# Interface mutations in a nanobody designed against a bifunctional nuclease

Target, the bifunctional nuclease from Hoylesella shahii: MKSKIRLVFNNVAEIVGEERLGLLSLTDEEQTMELLIPCEREIKEQLTLRLKSRTVTSTLLPEVLWQMVLANTDANFEIIIDDIVDSQYRVLLYNTLTLQPTKLRASDAVLLSIIGNIPIYVETSLMARQATPFKKNSMGASLPINVLDDKLIEEALAKAIKHENYELASRINEEIKRRKDKLK

Starting nanobody, numbered sequentially along the chain: DVQLVESGGGLVQPGGSLRLSCAASGFTISTYSMSWFRQAPGKEREFIGAILWIGGYTYYAVSEKGRFTISRDNSKNTLYLQMNSLRPEDTAVYYCAALPRGNPFGSPDSAPYWGQGTLVTVSS

Computed backbone of the complex, before any changes:
Amino acid sequence: MKSKIRLVFNNVAEIVGEERLGLLSLTDEEQTMELLIPCEREIKEQLTLRLKSRTVTSTLLPEVLWQMVLANTDANFEIIIDDIVDSQYRVLLYNTLTLQPTKLRASDAVLLSIIGNIPIYVETSLMARQATPFKKNSMGASLPINVLDDKLIEEALAKAIKHENYELASRINEEIKRRKDKLK
Amino acid sequence: DVQLVESGGGLVQPGGSLRLSCAASGFTISTYSMSWFRQAPGKEREFIGAILWIGGYTYYAVSEKGRFTISRDNSKNTLYLQMNSLRPEDTAVYYCAALPRGNPFGSPDSAPYWGQGTLVTVSS
């Protein structure tokens, strides 16, 4: 059996410039490395909802179905991320008594892990290939400046000035000027 | 040996179309986010767009949205750039790049693998 590393859910962040996606962050227990998983906006919203309150979600379908599973077994469950297949993480939910695997989407696995307090793991060699150093207090992710629409680029400029990042602010201004010149 | 080789450049009239290819060897493109850049003479290299390794999501520079399409064929280990409605200002050397592994939105400036480029000339 290949070795595995326990992961801890860190957060779900917005990607500046990309409204269709959120970015899930899972870290090792020591918070030295993180595994980043893009997820659809809907899963980001479902995760955010559960992070704020569990009482408002207790009668939603995932919670209800999970309680029905628990009512019918004494088994414990684990989630493992063990491969990349067809540009997707392969993620398995295991019943630890029967070792029966069930495939699911990575973003759904993270959601289920939170709903059911299910431990989630990654295969060690996959973590070594795909994880990046964890930066505590990261500001999230952003697409390149020239991908940002006019609304977002103005917001990015204001944020750069607020944080006194004048090199970034200068680069953003150059793109804004380029867009104004093209309108002439 | 890791290599990215662009092809399909050439001379095209304004309003025309061109499809660029980027053949990869020595690594599997399906595990990297892949991107296209261009550099016109005397100008800085400009990000055009990327395709994420996971989920196949694409994103593009605002100025190119609707005209350019990025795709890949994992069985041929090849990245593509379809360019439509070409203009004289699209004249540049076009490069493909593999973005840093592990972070689907890794910085284009730190891409570990670059092609040598293919010239596209749009005559006015």
């Amino acid at each position: 059996m290949k070795s595995k590393i326990r992961l801890v859910f860190n957060n779900v962040a917005e990607i500046v410039g990309e409204e269709r996606l959120g970015l899930l962050s899972l870290t090792d227990e020591e918070q030295t490395m993180e595994l980043l998983i893009p997820c659809e906006r809907e899963i980001k919203e479902q995760l955010t909802l559960r992070l704020k309150s569990r009482t408002v979600t207790s009668t939603l379908l995932p919670e209800v179905l999970w309680q029905m599973v628990l009512a019918n077994t004494d088994a414990n469950f684990e989630i493992i991320i063990d491969d990349i297949v067809d540009s997707q993480y392969r993620v398995l939910l295991y019943n630890t008594l029967t070792l029966q695997p069930t495939k699911l989407r990575a973003s759904d696995a993270v959601l289920l892990s939170i709903i059911g307090n299910i431990p989630i793991y990654v295969e060690t060699s996959l973590m070594a290939r795909q994880a990046t150093p964890f930066k505590k207090n990261s500001m999230g992710a952003s697409l390149p400046i020239n991908v940002l629409d006019d609304k977002l680029i103005e917001e990015a400029l204001a944020k750069a000035i607020k944080h006194e990042n004048y090199e970034l602010a200068s680069r953003i201004n150059e793109e804004i000027k380029r867009r104004k010149d093209k309108l002439k | 040996d890791v290599q990215l080789v662009e092809s399909g450049g050439g001379l095209v009239q304004p309003g025309g179309s061109l499809r660029l290819s980027c053949a990869a060897s020595g690594f599997t493109i399906s595990t990297y986010s892949m991107s296209w850049f261009r550099q016109a003479p005397g100008k800085e290299r400009e990000f055009i767009g990327a395709i994420l390794w996971i989920g196949g999501y694409t994103y593009y520079a605002v100025s190119e949205k609707g005209r350019f399409t990025i795709s890949r064929d994992n069985s041929k280990n090849t990245l593509y750039l379809q360019m439509n409605s070409l203009r004289p200002e699209d004249t540049a050397v076009y490069y493909c790049a593999a973005l840093p592994r592990g972070n689907p939105f890794g910085s284009p400036d730190s891409a570990p693998y670059w092609g040598q480029g293919t010239l596209v000339t749009v005559s006015s």

All structures and binding outcomes here were computed, and no binder was made or tested.

## CDR3 and the flank of CDR2

The first candidate carried G102F in CDR3, where the binder's glycine had only grazed target Leu36, Gln130 and Thr132. It scored below the starting design, which remained the incumbent. The new ring packed against target Thr132, but binder Asn103 lost its contact with target Leu36, suggesting that the loop made room for the ring at a neighbor's expense.

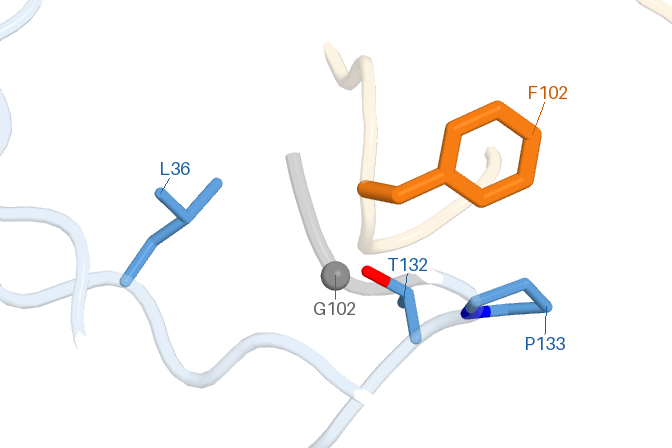
G102F near target Leu36, Thr132 and Pro133, with the old residue in gray, the new in orange and target residues in blue. Each close-up shows one of several predicted models, with close polar atoms joined by dashes; only those that persist from model to model count as bonds in the text.

T58S removed a methyl group from a CDR2 threonine that lay just within reach of target Arg20. The candidate underperformed the incumbent in silico. Ser58 made no lasting contact with the target, and the branched threonine may have been better at holding the local backbone extended.

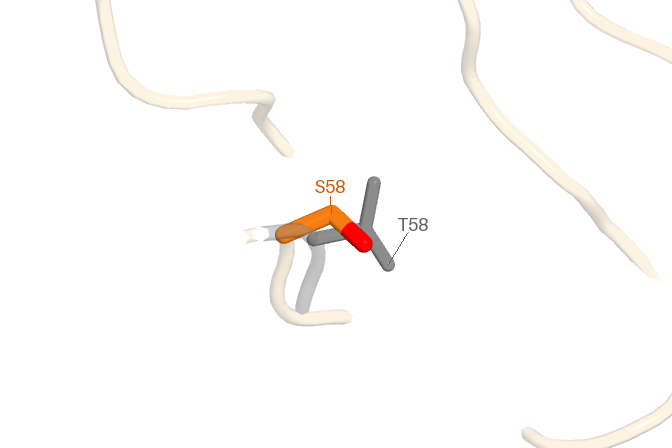
T58S, with no target residue near enough to be drawn.

G102S/N103S/F105I altered the lightly engaged Gly102 together with Asn103, which rested on target Leu36, and Phe105, which covered target Ile15, Leu23 and Leu143. By the score, this candidate was far inferior. Ser102 reached target Thr132, Ser103 had no stable partner, and Ile105 kept only target Leu143. Binder Trp53 also lost contacts with target Ile84 and Ser87. Poorer coverage of the hydrophobic patch was a plausible cause, although the mutations were not separated.

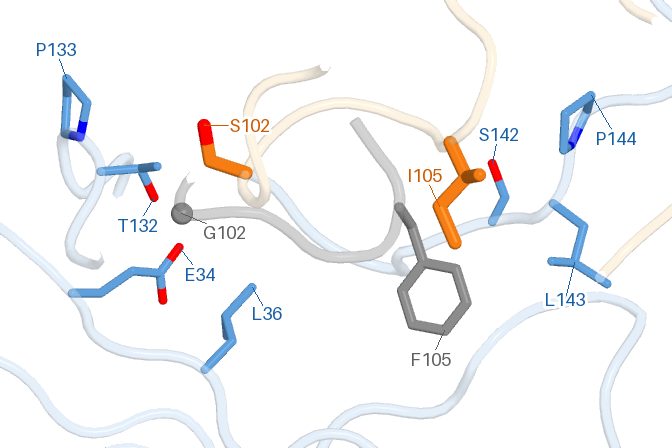
F105I and G102S, with target residues including Leu36, Thr132 and Leu143.

R101K replaced a binder arginine that lay against target Arg129 despite their shared positive charge. The model rated the candidate less likely to bind. Lys101 hydrogen-bonded to the backbone of target Arg129 and met target Thr132, and the close pairing of charges disappeared. Binder Asn103 again left target Leu36, so lost packing may have outweighed any electrostatic relief.

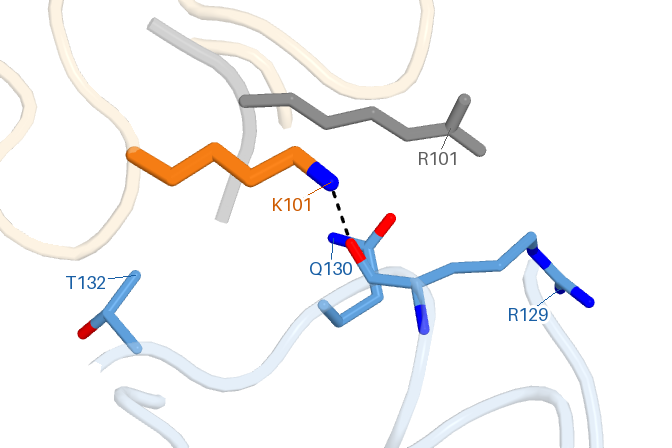
R101K beside target Arg129, Gln130 and Thr132.

## Side chains across CDR2 and CDR3

In I54A/P104N/D109N, only Ile54 had been in steady contact with the target, at Pro38, Gln88 and Tyr89. The candidate scored far below the incumbent, and the model could not place it reliably. Shortening the isoleucine probably removed useful packing, though the other mutations could have disturbed CDR3.

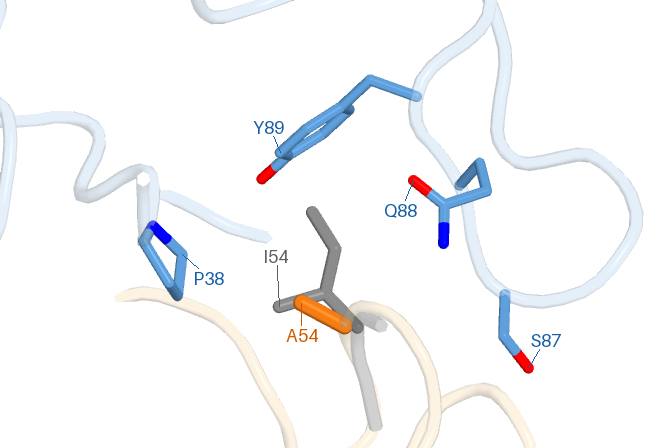
I54A laid onto the incumbent's pose, near target Pro38, Ser87, Gln88 and Tyr89.

Y59R/N103T/D109K changed Tyr59, which leaned on target Leu143, Asn103, which met target Leu36, and the unengaged Asp109. It underperformed by a wide margin in silico and had no dependable binding geometry. Added positive charge beside a hydrophobic surface was one possible cause.

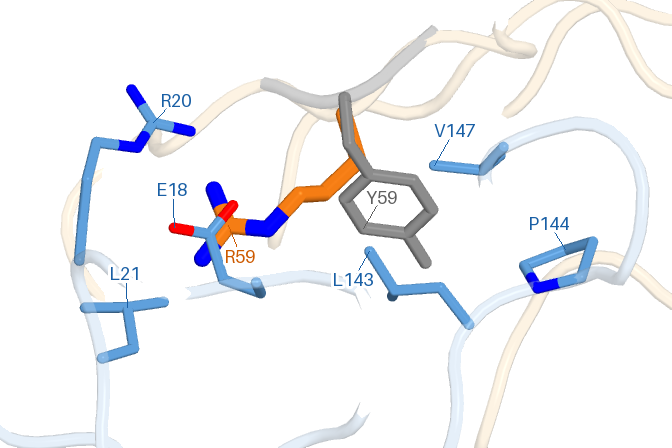
Y59R laid onto the incumbent's pose, near target Glu18, Arg20, Leu143 and Val147.

I54H/R101Q/F105A replaced the binder residues facing target Pro38, Gln88 and Tyr89 (Ile54), target Arg129 (Arg101) and the target's Ile15 patch (Phe105). The candidate was much less likely to bind, by the model. No convincing placement emerged, perhaps because hydrophobic side chains were lost from both loops together.

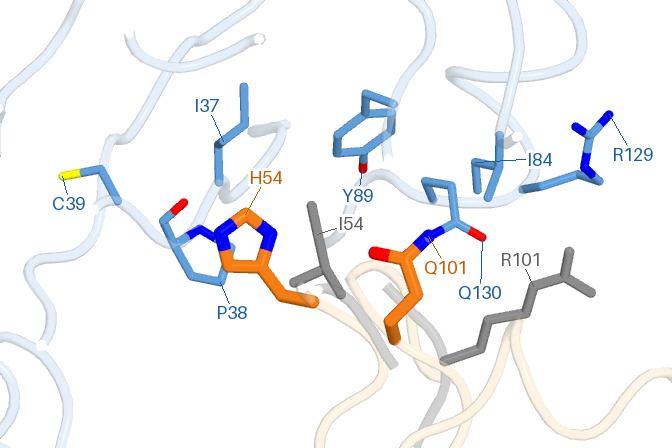
I54H and R101Q laid onto the incumbent's pose, near target Pro38, Ile84, Tyr89 and Arg129.

## The loop backbones

G55S added a side chain to a CDR2 glycine that brushed target Ser87 and Gln88. It scored far below the incumbent. Ser55 formed a backbone-to-backbone hydrogen bond with target Ser87, and binder Thr31 gained packing against target Ile84, so the contacts did not explain the result. The loop may depend on backbone angles that suit glycine.

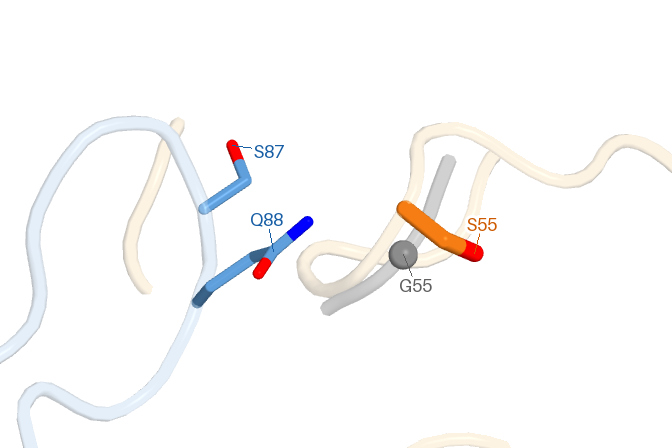
G55S beside target Ser87 and Gln88.

P104S exchanged a CDR3 proline that had no persistent target contact. The result was inferior by the score. Ser104 only skimmed target Ser142, while binder Asn103 lost target Leu36 and binder Phe105 lost target Ile15. The rigid proline had probably helped to position its neighbors.

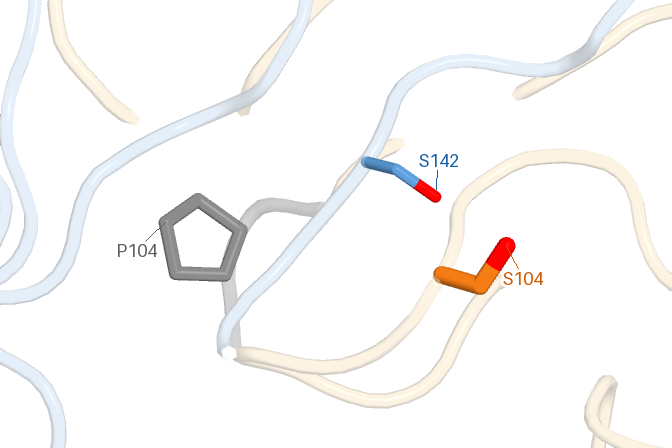
P104S near target Ser142.

## The target surfaces around Tyr89 and Ile15

W53L/G102L/N103W changed both loops. Trp53 had packed against target Ile84, Ser87 and Tyr89, with a backbone hydrogen bond to Ser87; Gly102 had made only glancing contacts, and Asn103 had rested on target Leu36. The candidate outperformed the starting design in silico and became the incumbent.

In a shifted pose, Leu53 kept only its packing against target Ser87. Leu102 took over target Ile84, Ser87 and Tyr89, and the backbones of binder Leu102 and Pro100 hydrogen-bonded to target Gln130. Trp103 spread across target Ile15, Leu23, Ala141 and Leu143, while binder Phe105 gave up Ile15. A broad indole plausibly suited this nonpolar patch, but no mutation could be credited alone.

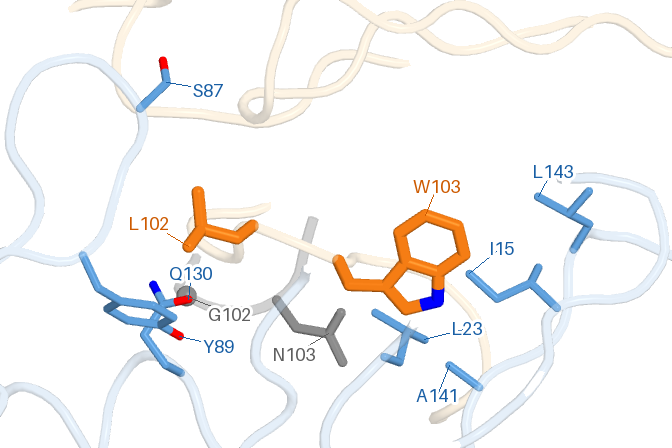
N103W and G102L among target Ile15, Leu23, Tyr89, Gln130 and Leu143.

Y57V/Y59N/L102F was built on this new incumbent. There, Tyr57 lay against target Arg20 and Leu21, Tyr59 hydrogen-bonded to target Glu18 and contacted Leu143 and Val147, and Leu102 occupied the target's Tyr89 surface. The candidate was far inferior by the score, and its position on the target was uncertain. Either the loss of the tyrosine rings or crowding by Phe102 could have been responsible.

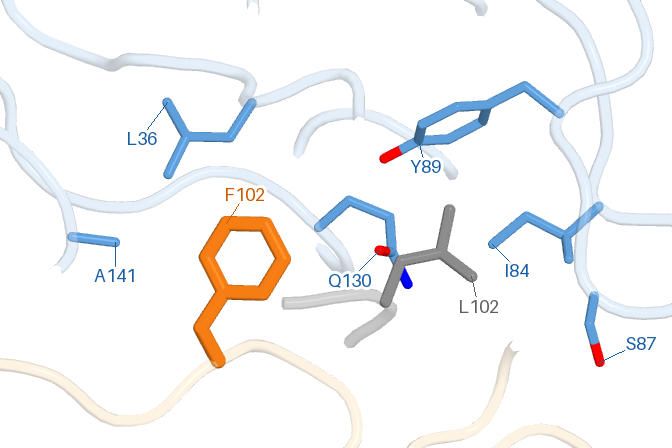
L102F laid onto the incumbent's pose, near target Ile84, Ser87, Tyr89 and Gln130.

W103R changed only the tryptophan covering target Ile15, Leu23, Ala141 and Leu143. By the model, binding became much less likely. The pose moved, Arg103 made just a marginal contact with target Ser142, and binder Phe105 lost target Leu143. A charged side chain appeared to be a poor substitute for the indole on this hydrophobic surface.

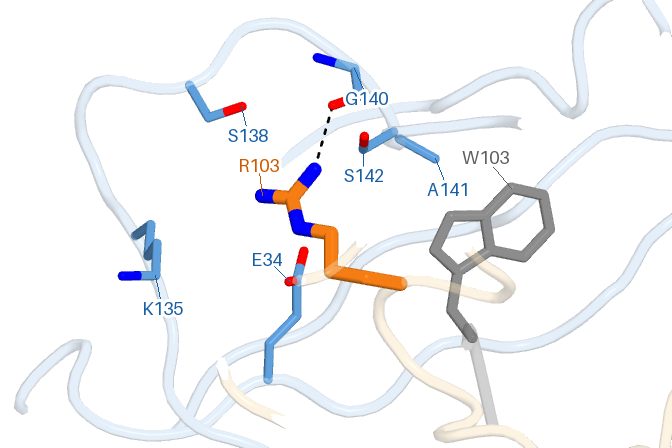
W103R with target Glu34, Lys135, Ala141 and Ser142.

## The far end of CDR3

A111V enlarged a binder alanine that made no sustained contact with the target. The candidate scored above the incumbent and replaced it, carrying W53L/G102L/N103W forward as well. Val111 was likewise unengaged, but binder Thr31 gained a backbone hydrogen bond to target Arg129, and binder Ile54 gained packing against target Ile84 and Gln88. Binder Leu53, Tyr57 and Arg101 lost contacts with target Ser87, Arg20 and Thr132, respectively, and Leu102 now lay against target Pro38. The benefit was presumably indirect, perhaps through the way CDR3 settled.

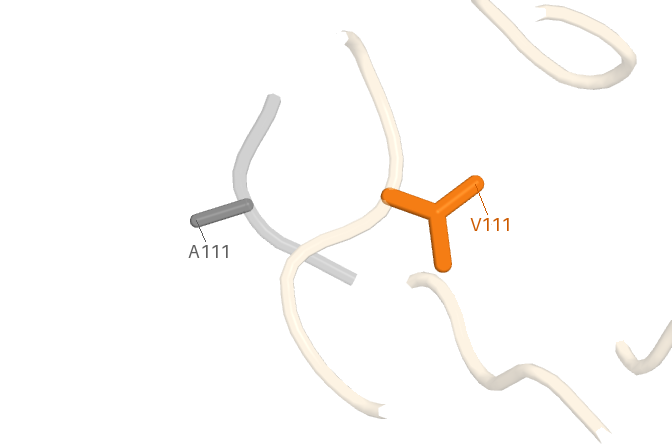
A111V, with no target residue near enough to be drawn.

## Position 102 and the surrounding loops

Y59V/L102A/G106F altered Tyr59, still engaged with target Glu18, Leu143 and Val147, along with Leu102 on target Pro38 and Gly106 at the edge of target Pro144. It underperformed the incumbent heavily in silico. Val59 met target Ile15 and Val147, Ala102 contacted target Tyr89 and Gln130, and Phe106 scarcely reached target Ser142. New salt bridges joined binder Glu44 and Glu46 to target Arg171 and Arg178, but apparently did not offset losses such as the hydrogen bonds from binder Tyr59 and Thr31.

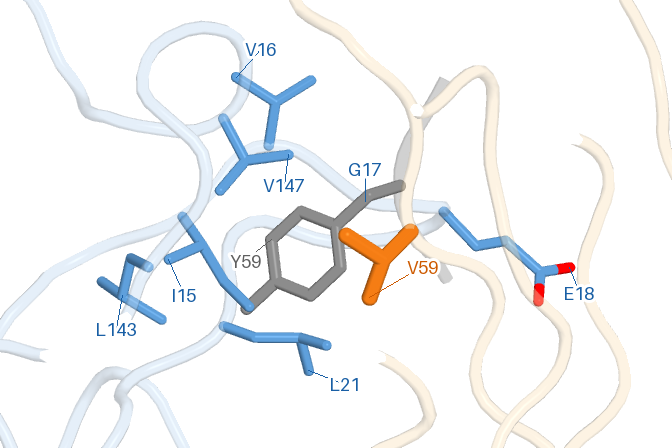
Y59V among target Ile15, Glu18, Leu143 and Val147.

L53W/L102G/W103N restored the starting residues while retaining Val111. In the incumbent, Leu53 only fringed the target around Ser87, Leu102 met target Pro38, and Trp103 covered target Ile15, Leu23 and Ala141 while hydrogen-bonding to the Ser142 backbone. The candidate scored far below that design. Trp53 packed against target Pro38, Ser87 and Tyr89, and binder Phe105 returned to target Ile15, but Gly102 and Asn103 hardly engaged. This suggested that bulk was more useful at binder positions 102 and 103 than at 53.

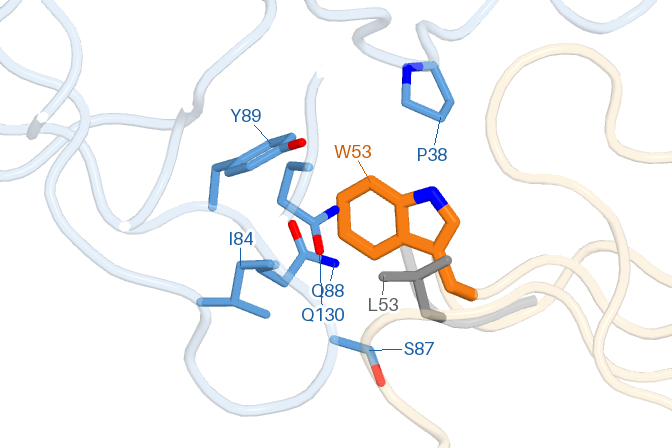
L53W near target Pro38, Ile84, Ser87 and Tyr89.

S30A/R101D/L102I changed Ser30 in CDR1, which lightly touched target Ile84 and Ser87, Arg101, which lay on target Gln130, and Leu102 at target Pro38. By the score it was far inferior to the incumbent. Ile102 retained target Pro38, while Ala30 and Asp101 made only faint contacts. The backbone hydrogen bond of binder Thr31 moved from target Arg129 to Gln130, and binder Pro100 lost its own bond to Gln130. This rearrangement may have been costly, and the aspartate formed no compensating salt bridge with target Arg129.

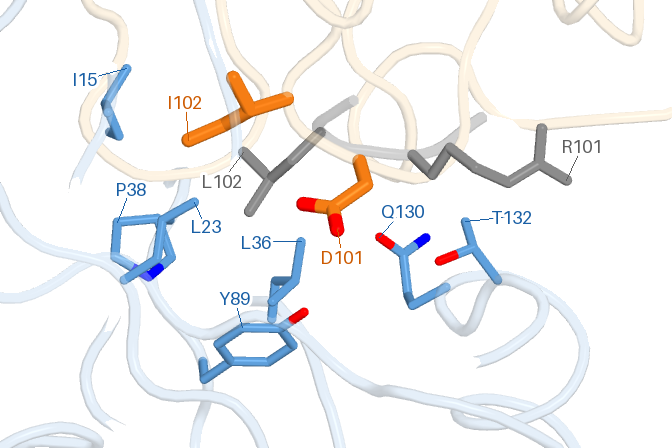
R101D and L102I with target Leu36, Pro38, Tyr89 and Gln130.

## The interface as a whole

The best design carried W53L/G102L/N103W/A111V. It scored far above the starting nanobody, and its interface was predicted with moderate confidence.

Final sequence: DVQLVESGGGLVQPGGSLRLSCAASGFTISTYSMSWFRQAPGKEREFIGAILLIGGYTYYAVSEKGRFTISRDNSKNTLYLQMNSLRPEDTAVYYCAALPRLWPFGSPDSVPYWGQGTLVTVSS

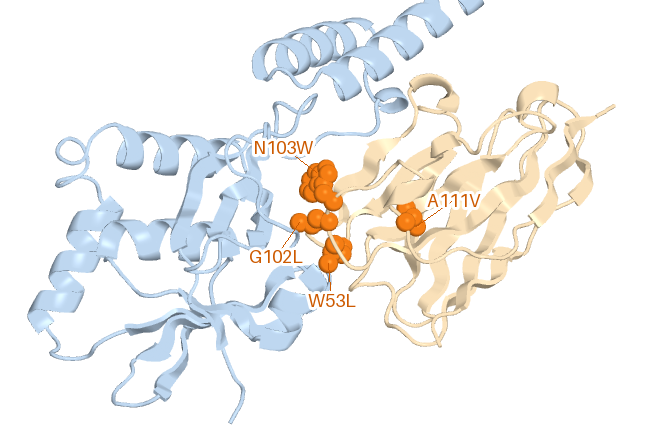
The final complex, with the target in pale blue, the binder in pale orange and the side chains changed by W53L/G102L/N103W/A111V as orange spheres.

The predictions favored hydrophobic coverage of two target surfaces. The patch at target Ile15, Leu23 and Ala141 was best served by a large aromatic residue, binder Trp103. The surface at target Pro38, Ile84 and Tyr89 accepted the aliphatic binder residues Ile54 and Leu102, although the evidence for them, as for Leu53, came from combined mutations. Binder Phe47, Tyr59, Val62 and Phe105 added nonpolar packing along target Leu143 to Leu148. Around these contacts, the binder's backbone hydrogen-bonded to target Ser87, Arg129, Gln130 and Asn146, and its Tyr59 side chain to target Glu18.

The model also preferred binder residues that probably shaped the loops, namely Gly55, Thr58, Pro104 and Val111, and it favored arginine over lysine at 101. It disfavored a charged arginine in place of Trp103, phenylalanine at 102, and combinations that stripped the hydrophobic side chain from position 54, 59 or 105.